# Designing an antibody Fv against a bacterial transposon-transfer assisting protein

The target is a bacterial transposon-transfer assisting protein, possibly one domain of it: MMNFTQDERNMMMLYSPGTRSGLCEALTLMKEQLSEDESELFALADSVLRKVSAMDDAAFEKLNLYPD

The starting Fv, numbered sequentially along each chain: VH: QVQLVQSGAEVKKPGSSVKVSCKASGGSFRRYPISWVRQAPGQGLEWMGGIVVLLGIANYAQKFQGRVTITADESTSTAYMELSSLRSEDTAVYYCARIYFPGDRLAFDYWGRGTLVTVSS VL: DIQMTQSPSTLSASVGDRVTITCRASEGIGNYLAWYQQKPGKAPKLLIYKASSLQSGVPSRFSGSRSGTEFTLTISSLQPDDFATYYCQQISGLSSTFGGGTKVEIK

Here is the predicted structure of the unmutated complex.
């Protein structure tokens, strides 16, 4: 089971188009557009991308981004 | 130091459109989503929509779907909200606000001062 | 859209009173709720985020709590600066919904 931090869940809520592949594309684009002084956002996007890429689409669809 | 500077007050006729600007300074514009909230005189806050600036993805409240368009121009660090087919009930102060992100705070931490739009015949 | 039902719409209170304001969400929203204070002619000011976390610079007499889909803002001992209108806000990704507001007036 993949564990996400609160910041990672917030990023997915804000940036996900609703599919795993779409989120991966969005985060890849984000990383490419960030400047050197945005290292915190880059690291967060990289962490989410790594975790989401490691799961299959079925596991992604079952994610509950709300902690309850 | 982040500031959101909004365009000045406007007086509009029914049936016209208004486009309010919100210029961000003192930080990365594309890093933070921008939301638009209005408040009619003596009334509560009403969320209109927002935009993920980096990705150009906008979402709108159902009430405003079809009348509101929210855009951003990264080259000028400015977000825009355009409301069409104006009616007298659209008279309100229009605020922009940023969504704080990343961090453990998902909230509107900085707000513009508001832009009064008056719709009258 | 998620509906936020805020109550009461108006309350009268005296300095020193404990004030409690409630918001109920129409469905589960987790802890994605914020509270704002607004004074006439001013933009709203963030008080509480993540249902119960106090924003920096906000006095400790303000607190937030959650029970299921019901959220409460409490002012433990009302001060003169606290007479204002308060709003709850649900946040879900980019989407947001405000409660109807609670005006706290001098009794």
């Amino acid at each position: 089971m993949m564990n996400f931090t609160q910041d990672e869940r917030n990023m997915m809520m804000l940036y996900s188009p609703g599919t795993r592949s779409g989120l991966c594309e969005a985060l890849t684009l984000m990383k490419e557009q960030l400047s050197e002084d945005e290292s915190e956002l880059f690291a967060l996007a990289d962490s989410v991308l790594r975790k989401v890429s490691a799961m299959d689409d079925a596991a992604f669809e079952k994610l509950n981004l709300y902690p309850d | 130091q982040v500031q959101l500077v909004q365009s000045g007050a406007e007086v509009k006729k029914p049936g016209s459109s208004v486009k309010v600007s919100c210029k961000a300074s003192g930080g990365s514009f594309r890093r933070y989503p921008i939301s638009w909230v209005r408040q009619a005189p003596g009334q509560g806050l009403e969320w209109m929509g927002g935009i993920v600036v980096l990705l150009g993805i906008a979402n709108y409240a159902q009430k405003f779907q079809g009348r509101v368009t929210i855009t951003a121009d990264e080259s000028t660090s400015t977000a825009y909200m355009e409301l069409s087919s104006l009616r007298s009930e659209d008279t309100a102060v229009y605020y922009c606000a940023r969504i704080y992100f990343p961090g453990d705070r998902l909230a509107f931490d900085y707000w513009g001062r508001g832009t009064l739009v008056t719709v009258s015949s | 859209d998620i509906q936020m039902t805020q109550s009461p719409s108006t309350l009268s209170a005296s300095v020193g009173d404990r004030v409690t304001i409630t918001c109920r969400a129409s469905e589960g929203i987790g802890n994605y709720l914020a509270w704002y204070q607004q004074k006439p002619g001013k933009a709203p000011k963030l008080l509480i985020y993540k249902a119960s976390s106090l924003q920096s610079g906000v006095p400790s007499r303000f607190s937030g709590s959650r029970s299921g889909t019901e959220f409460t803002l409490t002012i433990s001992s009302l001060q003169p600066d606290d007479f204002a209108t308060y709003y709850c806000q649900q946040i879900s990704g980019l989407s947001s919904t405000f409660g109807g507001g609670t005006k706290v007036e001098i009794k």

Every structure and binding effect here is computed, not measured.

## The heavy-chain loops

Round 1 is VH V52F + G103Y + L106Y. VH V52 rests on the target's Y15, the VH G103 backbone hydrogen-bonds to D7, and VH L106 lies against N10. (Residues without VH or VL are the target's.) Predicted affinity falls sharply. The variant cannot be placed reliably, perhaps because the added rings crowd the interface, and the starting design remains the template.

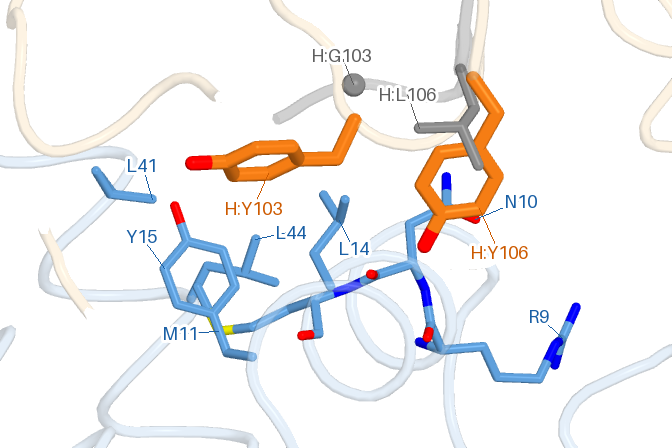
VH G103Y + L106Y overlaid on the earlier pose near N10, M11 and L14, with old side chains gray, new ones orange and target residues blue. The close-ups each come from a single predicted structure, whose polar contacts are dashed; the discussion ignores those that don't recur across predictions.

Round 2, VH P33I + G103N, replaces a proline on L14 and the glycine bonded to D7. Computed binding goes up, making this the template. VH N103 has no stable contact, but VH I33 stays on L14 and VH I99 joins it. VH R31 gains a salt bridge to E38, and VL G93 a backbone hydrogen bond to M13. Better burial of the greasy L14 may outweigh the lost D7 bond.

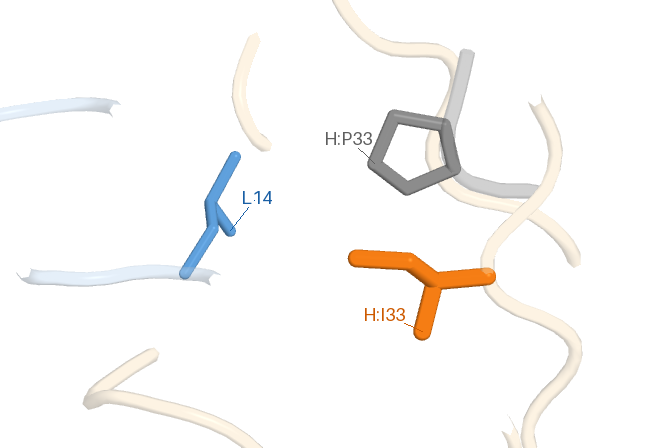
VH P33I beside L14.

Round 3 combines VH L54N + L106F with VL I91W. VH L54 meets Q33, VH L106 covers N10 and L14, and VL I91 grazes M13 and L14. Predicted binding is much weaker. Both new rings reach L14, but VH I99 loses it, VH F106 misses N10, and VH N54 only brushes Q33. The rings may disrupt an already snug fit.

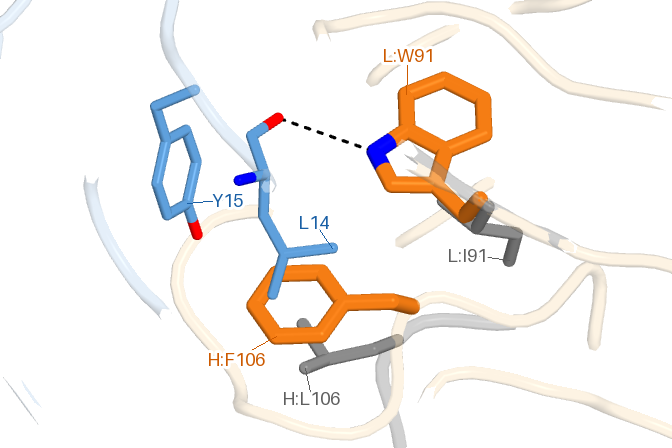
VH L106F and VL I91W near L14 and Y15, with the old binder overlaid on the new pose.

Round 4 is VH V52I + N103S + L106V, changing the valine on Y15, the asparagine with no lasting partner, and the leucine over N10 and L14. Predicted affinity rises, and all three edits enter the template. VH I52 and VH V106 keep those contacts, VH S103 skims N10, and VH D104 gains a hydrogen bond to N10. Smaller neighbours plausibly let that aspartate settle against the target's amide.

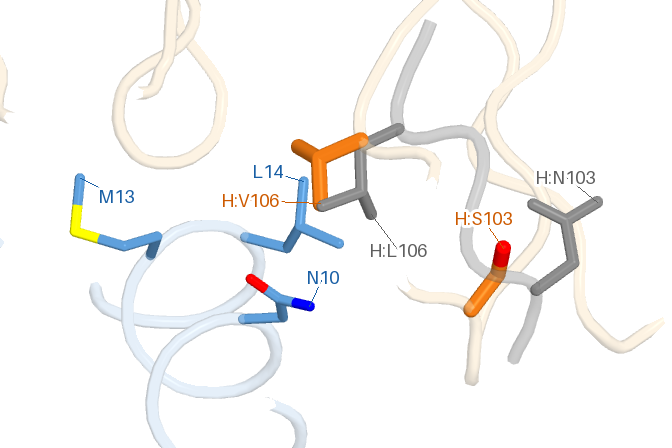
VH L106V + N103S by N10, M13 and L14.

In round 5, VH L54Y + F101A comes with VL S92M. VH L54 touches Q33 and L34, VH F101 nestles among N10, M11, L14, Y15, L41 and L44, and VL S92 grazes M13. The variant is expected to be a weaker binder. VH Y54 hydrogen-bonds to Y15 and VL M92 leans on M13, but VH A101 hardly reaches L14 and Y15, and the VH D104 bond to N10 disappears. Emptying a largely hydrophobic pocket probably costs more than the additions return.

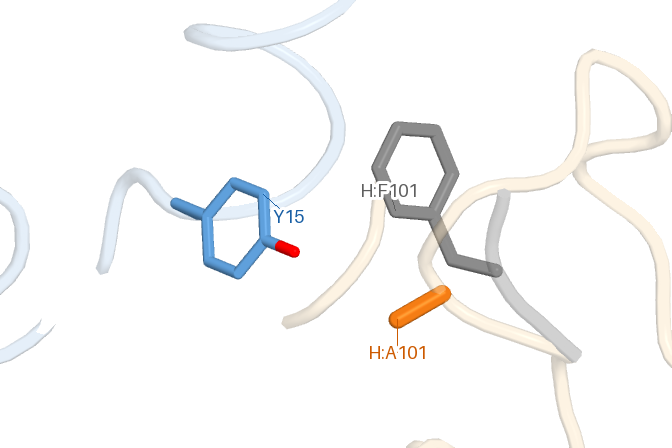
VH F101A near Y15, with the old binder overlaid on the new pose.

Round 6, VH F101R + D104S + V106W, changes the pocket's phenylalanine, the aspartate bonded to N10, and the valine over N10 and L14. Computed binding goes down steeply. The pose shifts: VH R101 hydrogen-bonds to Y15 and touches L41 but leaves the rest of the pocket, while VH S104 lacks the N10 bond. VH W106 keeps both contacts, though its bulk may force the move, and arginine's charge likely suits the pocket poorly.

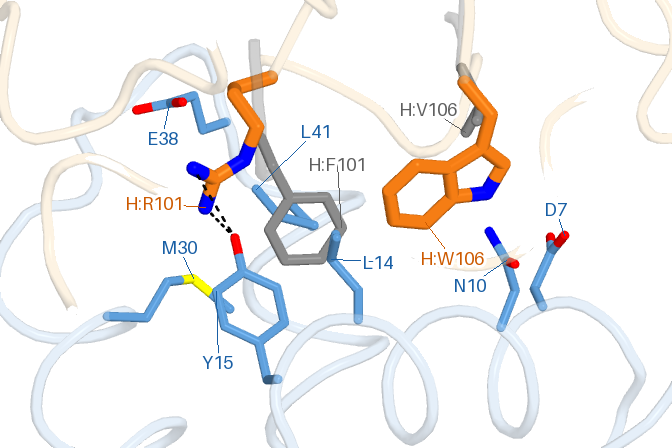
VH F101R + V106W among N10, L14, Y15 and L41, with the old binder overlaid on the new pose.

## Where CDR-H3 meets the light chain

Round 7 pairs VH S103P with VL N31D + K50S. VH S103 lightly touches N10, VL K50 lightly touches Q6, and VL N31 has no stable partner. Predicted affinity falls. VH P103 gains L14 and a backbone hydrogen bond to N10, but VH F101 and VH D104 both lose N10, and VL S50 is out of contact. VL D31 sits near D68, where like charges probably repel.

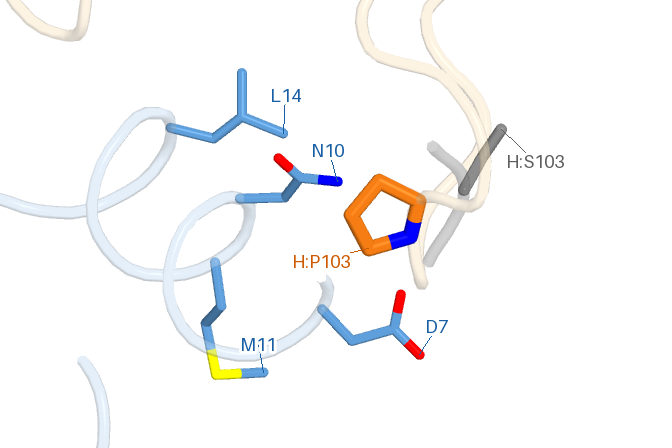
VH S103P beside D7, N10, M11 and L14.

Round 8 brings VH V106K and VL Y32M + G93D. VH V106 covers N10 and L14, VL Y32 hydrogen-bonds to Q6 and N10 while resting on M13, and VL G93 bonds to the M13 backbone. Predicted binding is far weaker. VH K106 finds no steady partner, VL D93 loses the backbone bond, and VL M32 lies on Y66 instead. New charges beside the nonpolar M13 and L14 are plausible culprits.

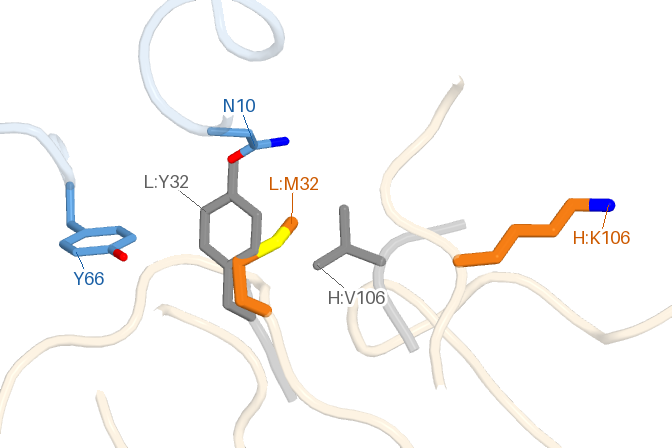
VL Y32M and VH V106K near N10 and Y66, with the old binder overlaid on the new pose.

Round 9 is VH R105T with VL G30P + Y32M. VH R105 has no lasting contact, VL G30 grazes Y66, and VL Y32 engages Q6, N10 and M13. Predicted binding is stronger, and this becomes the template. VL M32 spreads across M13, L14 and Y66, and VL K50 also reaches Y66. VL P30 just brushes M13, and VH T105 stays clear. Flexible methionine may suit this hydrophobic patch, and proline may steady its loop. Since VL Y32M was also in round 8, its company evidently matters.

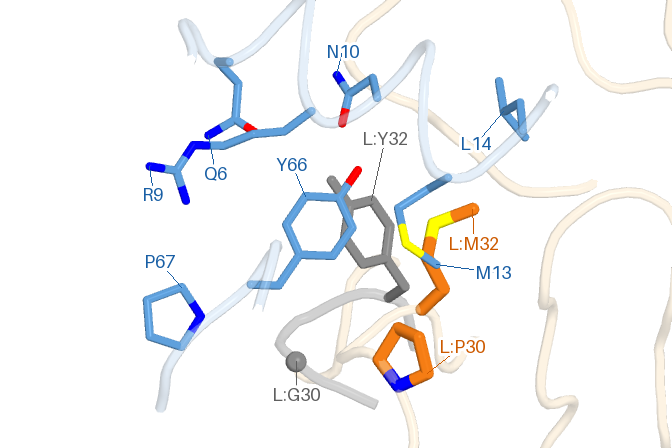
VL Y32M + G30P near N10, M13, L14 and Y66.

Round 10 tries VH S103R + D104F with VL G93F. VH S103 skims N10, VH D104 hydrogen-bonds to it, and VL G93 holds the M13 backbone. Computed binding drops a long way. VL F93 keeps its bond and adds L14, but the pose moves and neither new VH residue engages the target. VH F101 and VH V106 also lose N10, suggesting that the added bulk unseats CDR-H3.

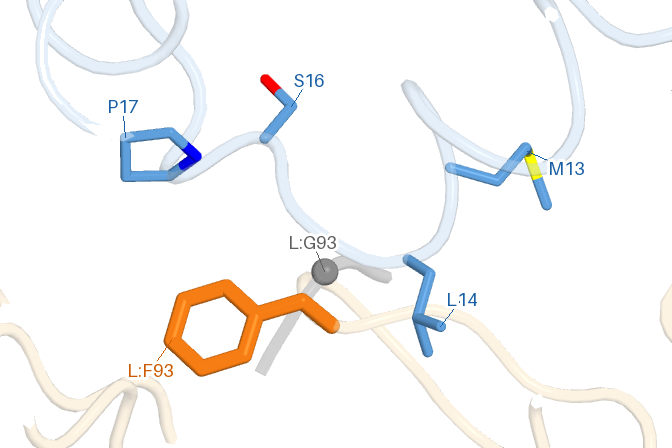
VL G93F beside M13, L14, S16 and P17.

Round 11 applies VH V106L and VL P30G + L94P. The valine spans N10 and L14, while VL P30 and VL L94 graze M13 and L14 respectively. A much weaker binder is expected. VH L106 keeps only N10, VH D104 loses its hydrogen bond, and VL K50 leaves Y66. VL G30 brushes Y66 and VL P94 brushes S16. A new bond from VL S92 to Y66 apparently cannot offset the looser fit.

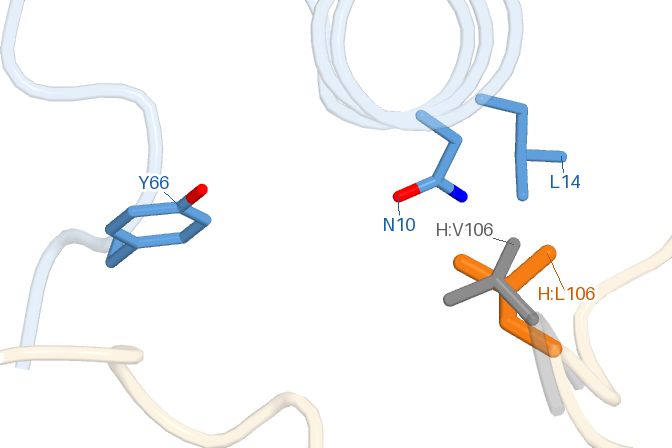
VH V106L near N10, L14 and Y66.

## The surface from L14 to L41

Round 12 is VH R31F + I99D with VL P30A. VH R31 pairs with E38 and rests on L41, VH I99 sits on L14, and VL P30 grazes M13. Predicted affinity falls heavily. VH F31 touches L34, E38 and L41 but cannot form the salt bridge, and VL A30 loses contact. VH D99 still meets L14, where burying a carboxylate is probably costly.

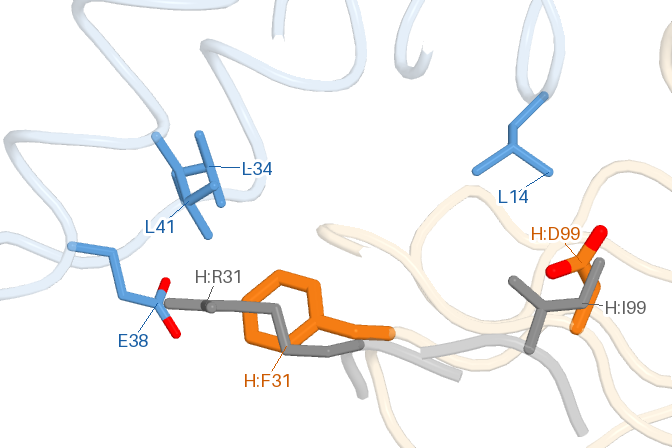
VH R31F + I99D with L14, L34, E38 and L41.

Round 13, VH I99D + F101W, alters the isoleucine on L14 and the pocket's phenylalanine. Computed binding goes far down. VH D99 stays against L14, and VH W101 keeps the pocket contacts except Y15. So small a change in contacts explains little, though charge against leucine is again a suspect.

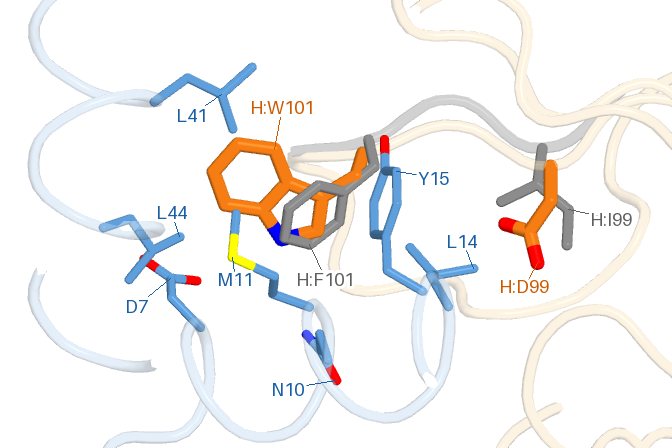
VH F101W + I99D among M11, L14, Y15, L41 and L44.

Round 14 makes VH L55D + F101Y. VH L55 lies across Y15, L29 and M30, next to the pocket holding VH F101. Predicted binding weakens greatly. VH D55 retains only L29, while VH Y101 gains a hydrogen bond to the D7 backbone and gives up L44. Both edits bring polar groups to oily surfaces, so either could be responsible.

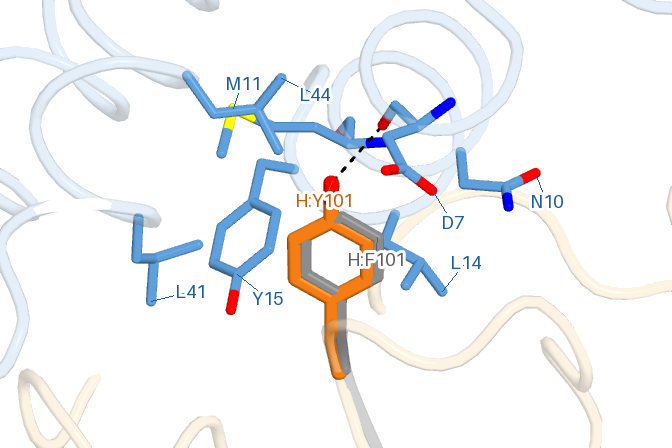
VH F101Y among D7, M11, L14, Y15, L41 and L44.

In round 15, VH F101V joins VL N31V + G93V. VH F101 fills the pocket, VL N31 grazes Y66, and VL G93 bonds to the M13 backbone. The result is expected to be a far weaker binder. VH V101 reaches only Y15. VL V31 gains a backbone hydrogen bond to Y66, while VL V93 trades its M13 bond for Y15, S16 and P17. The underfilled pocket and lost backbone pairing probably both hurt.

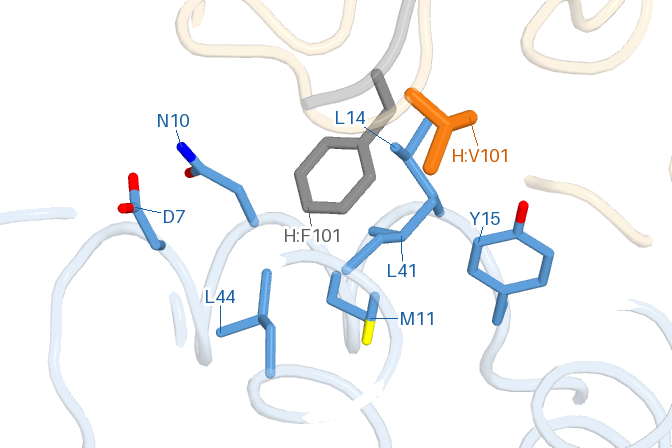
VH F101V with M11, L14, Y15, L41 and L44.

## CDR-H3 beside N10

Round 16, VH R31K + I99K + D104L, replaces the arginine on E38 and L41, the isoleucine on L14, and the aspartate bonded to N10. Predicted affinity plunges. No dependable placement emerges, so the contacts offer no explanation. Chemically, lysine is a poor match for L14, and a leucine side chain cannot hydrogen-bond to N10.

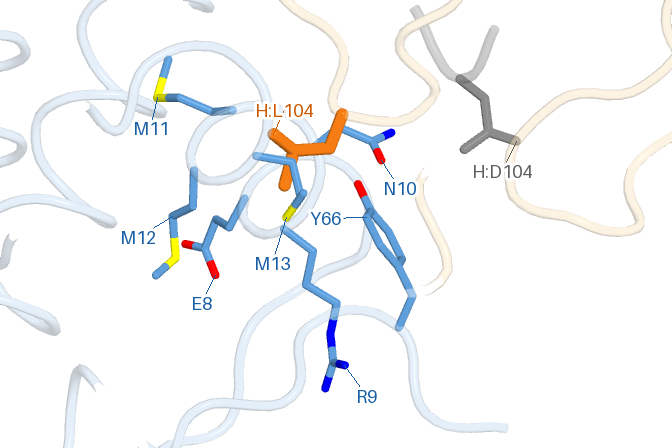
VH D104L overlaid on the earlier pose, near R9, N10, M11 and M13.

Round 17 is VH V106L + A107G with VL P30G. VH V106 covers N10 and L14, VH A107 has no stable contact, and VL P30 brushes M13. Computed binding goes down. As in round 11, VH L106 misses L14, VH D104 loses N10, and VL K50 leaves Y66. VH I99 also slips off L14. The repeated losses point to the two shared edits without separating them.

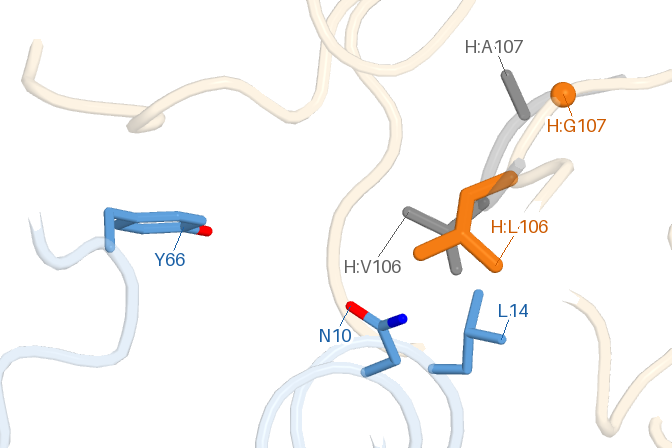
VH V106L + A107G near N10, L14 and Y66.

## What this target wants

The best design is the round 9 template, whose predicted binding is far stronger than the starting Fv's. It carries VH P33I + V52I + G103S + R105T + L106V and VL G30P + Y32M.

Its sequence: VH: QVQLVQSGAEVKKPGSSVKVSCKASGGSFRRYIISWVRQAPGQGLEWMGGIIVLLGIANYAQKFQGRVTITADESTSTAYMELSSLRSEDTAVYYCARIYFPSDTVAFDYWGRGTLVTVSS VL: DIQMTQSPSTLSASVGDRVTITCRASEGIPNMLAWYQQKPGKAPKLLIYKASSLQSGVPSRFSGSRSGTEFTLTISSLQPDDFATYYCQQISGLSSTFGGGTKVEIK

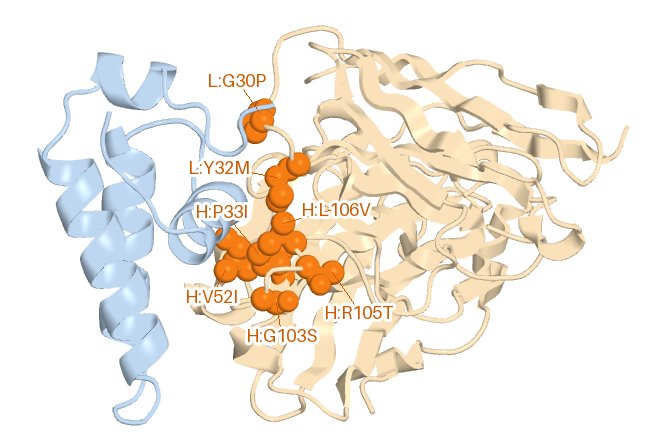
The final complex, with the target pale blue, the binder pale orange and side chains that differ from the start as orange spheres.

The predictions favor a hydrophobic centre. VH F101 fills the pocket lined by M11, L14, Y15, L41 and L44, and every variant replacing it fares worse. Aliphatic VH I33, I99 and V106 surround L14. VH I52 and L55 cover Y15, VH L54 rests on Q33 and L34, and VL M32 spans M13, L14 and Y66.

Around that centre, they favor matched polar partners: arginines at VH 30 and 31 for E38, VH D104 for N10, VL K50 for Q6 and N10, and VL R66 for D68. Glycine at VL 93 pairs with the M13 backbone.

Edits always came in groups, so individual credit is uncertain. Still, the predictions argue against charges on the L14 and Y15 surfaces, an acid near D68, large side chains at VH 103 or 106, and giving up the VH D104 bond to N10.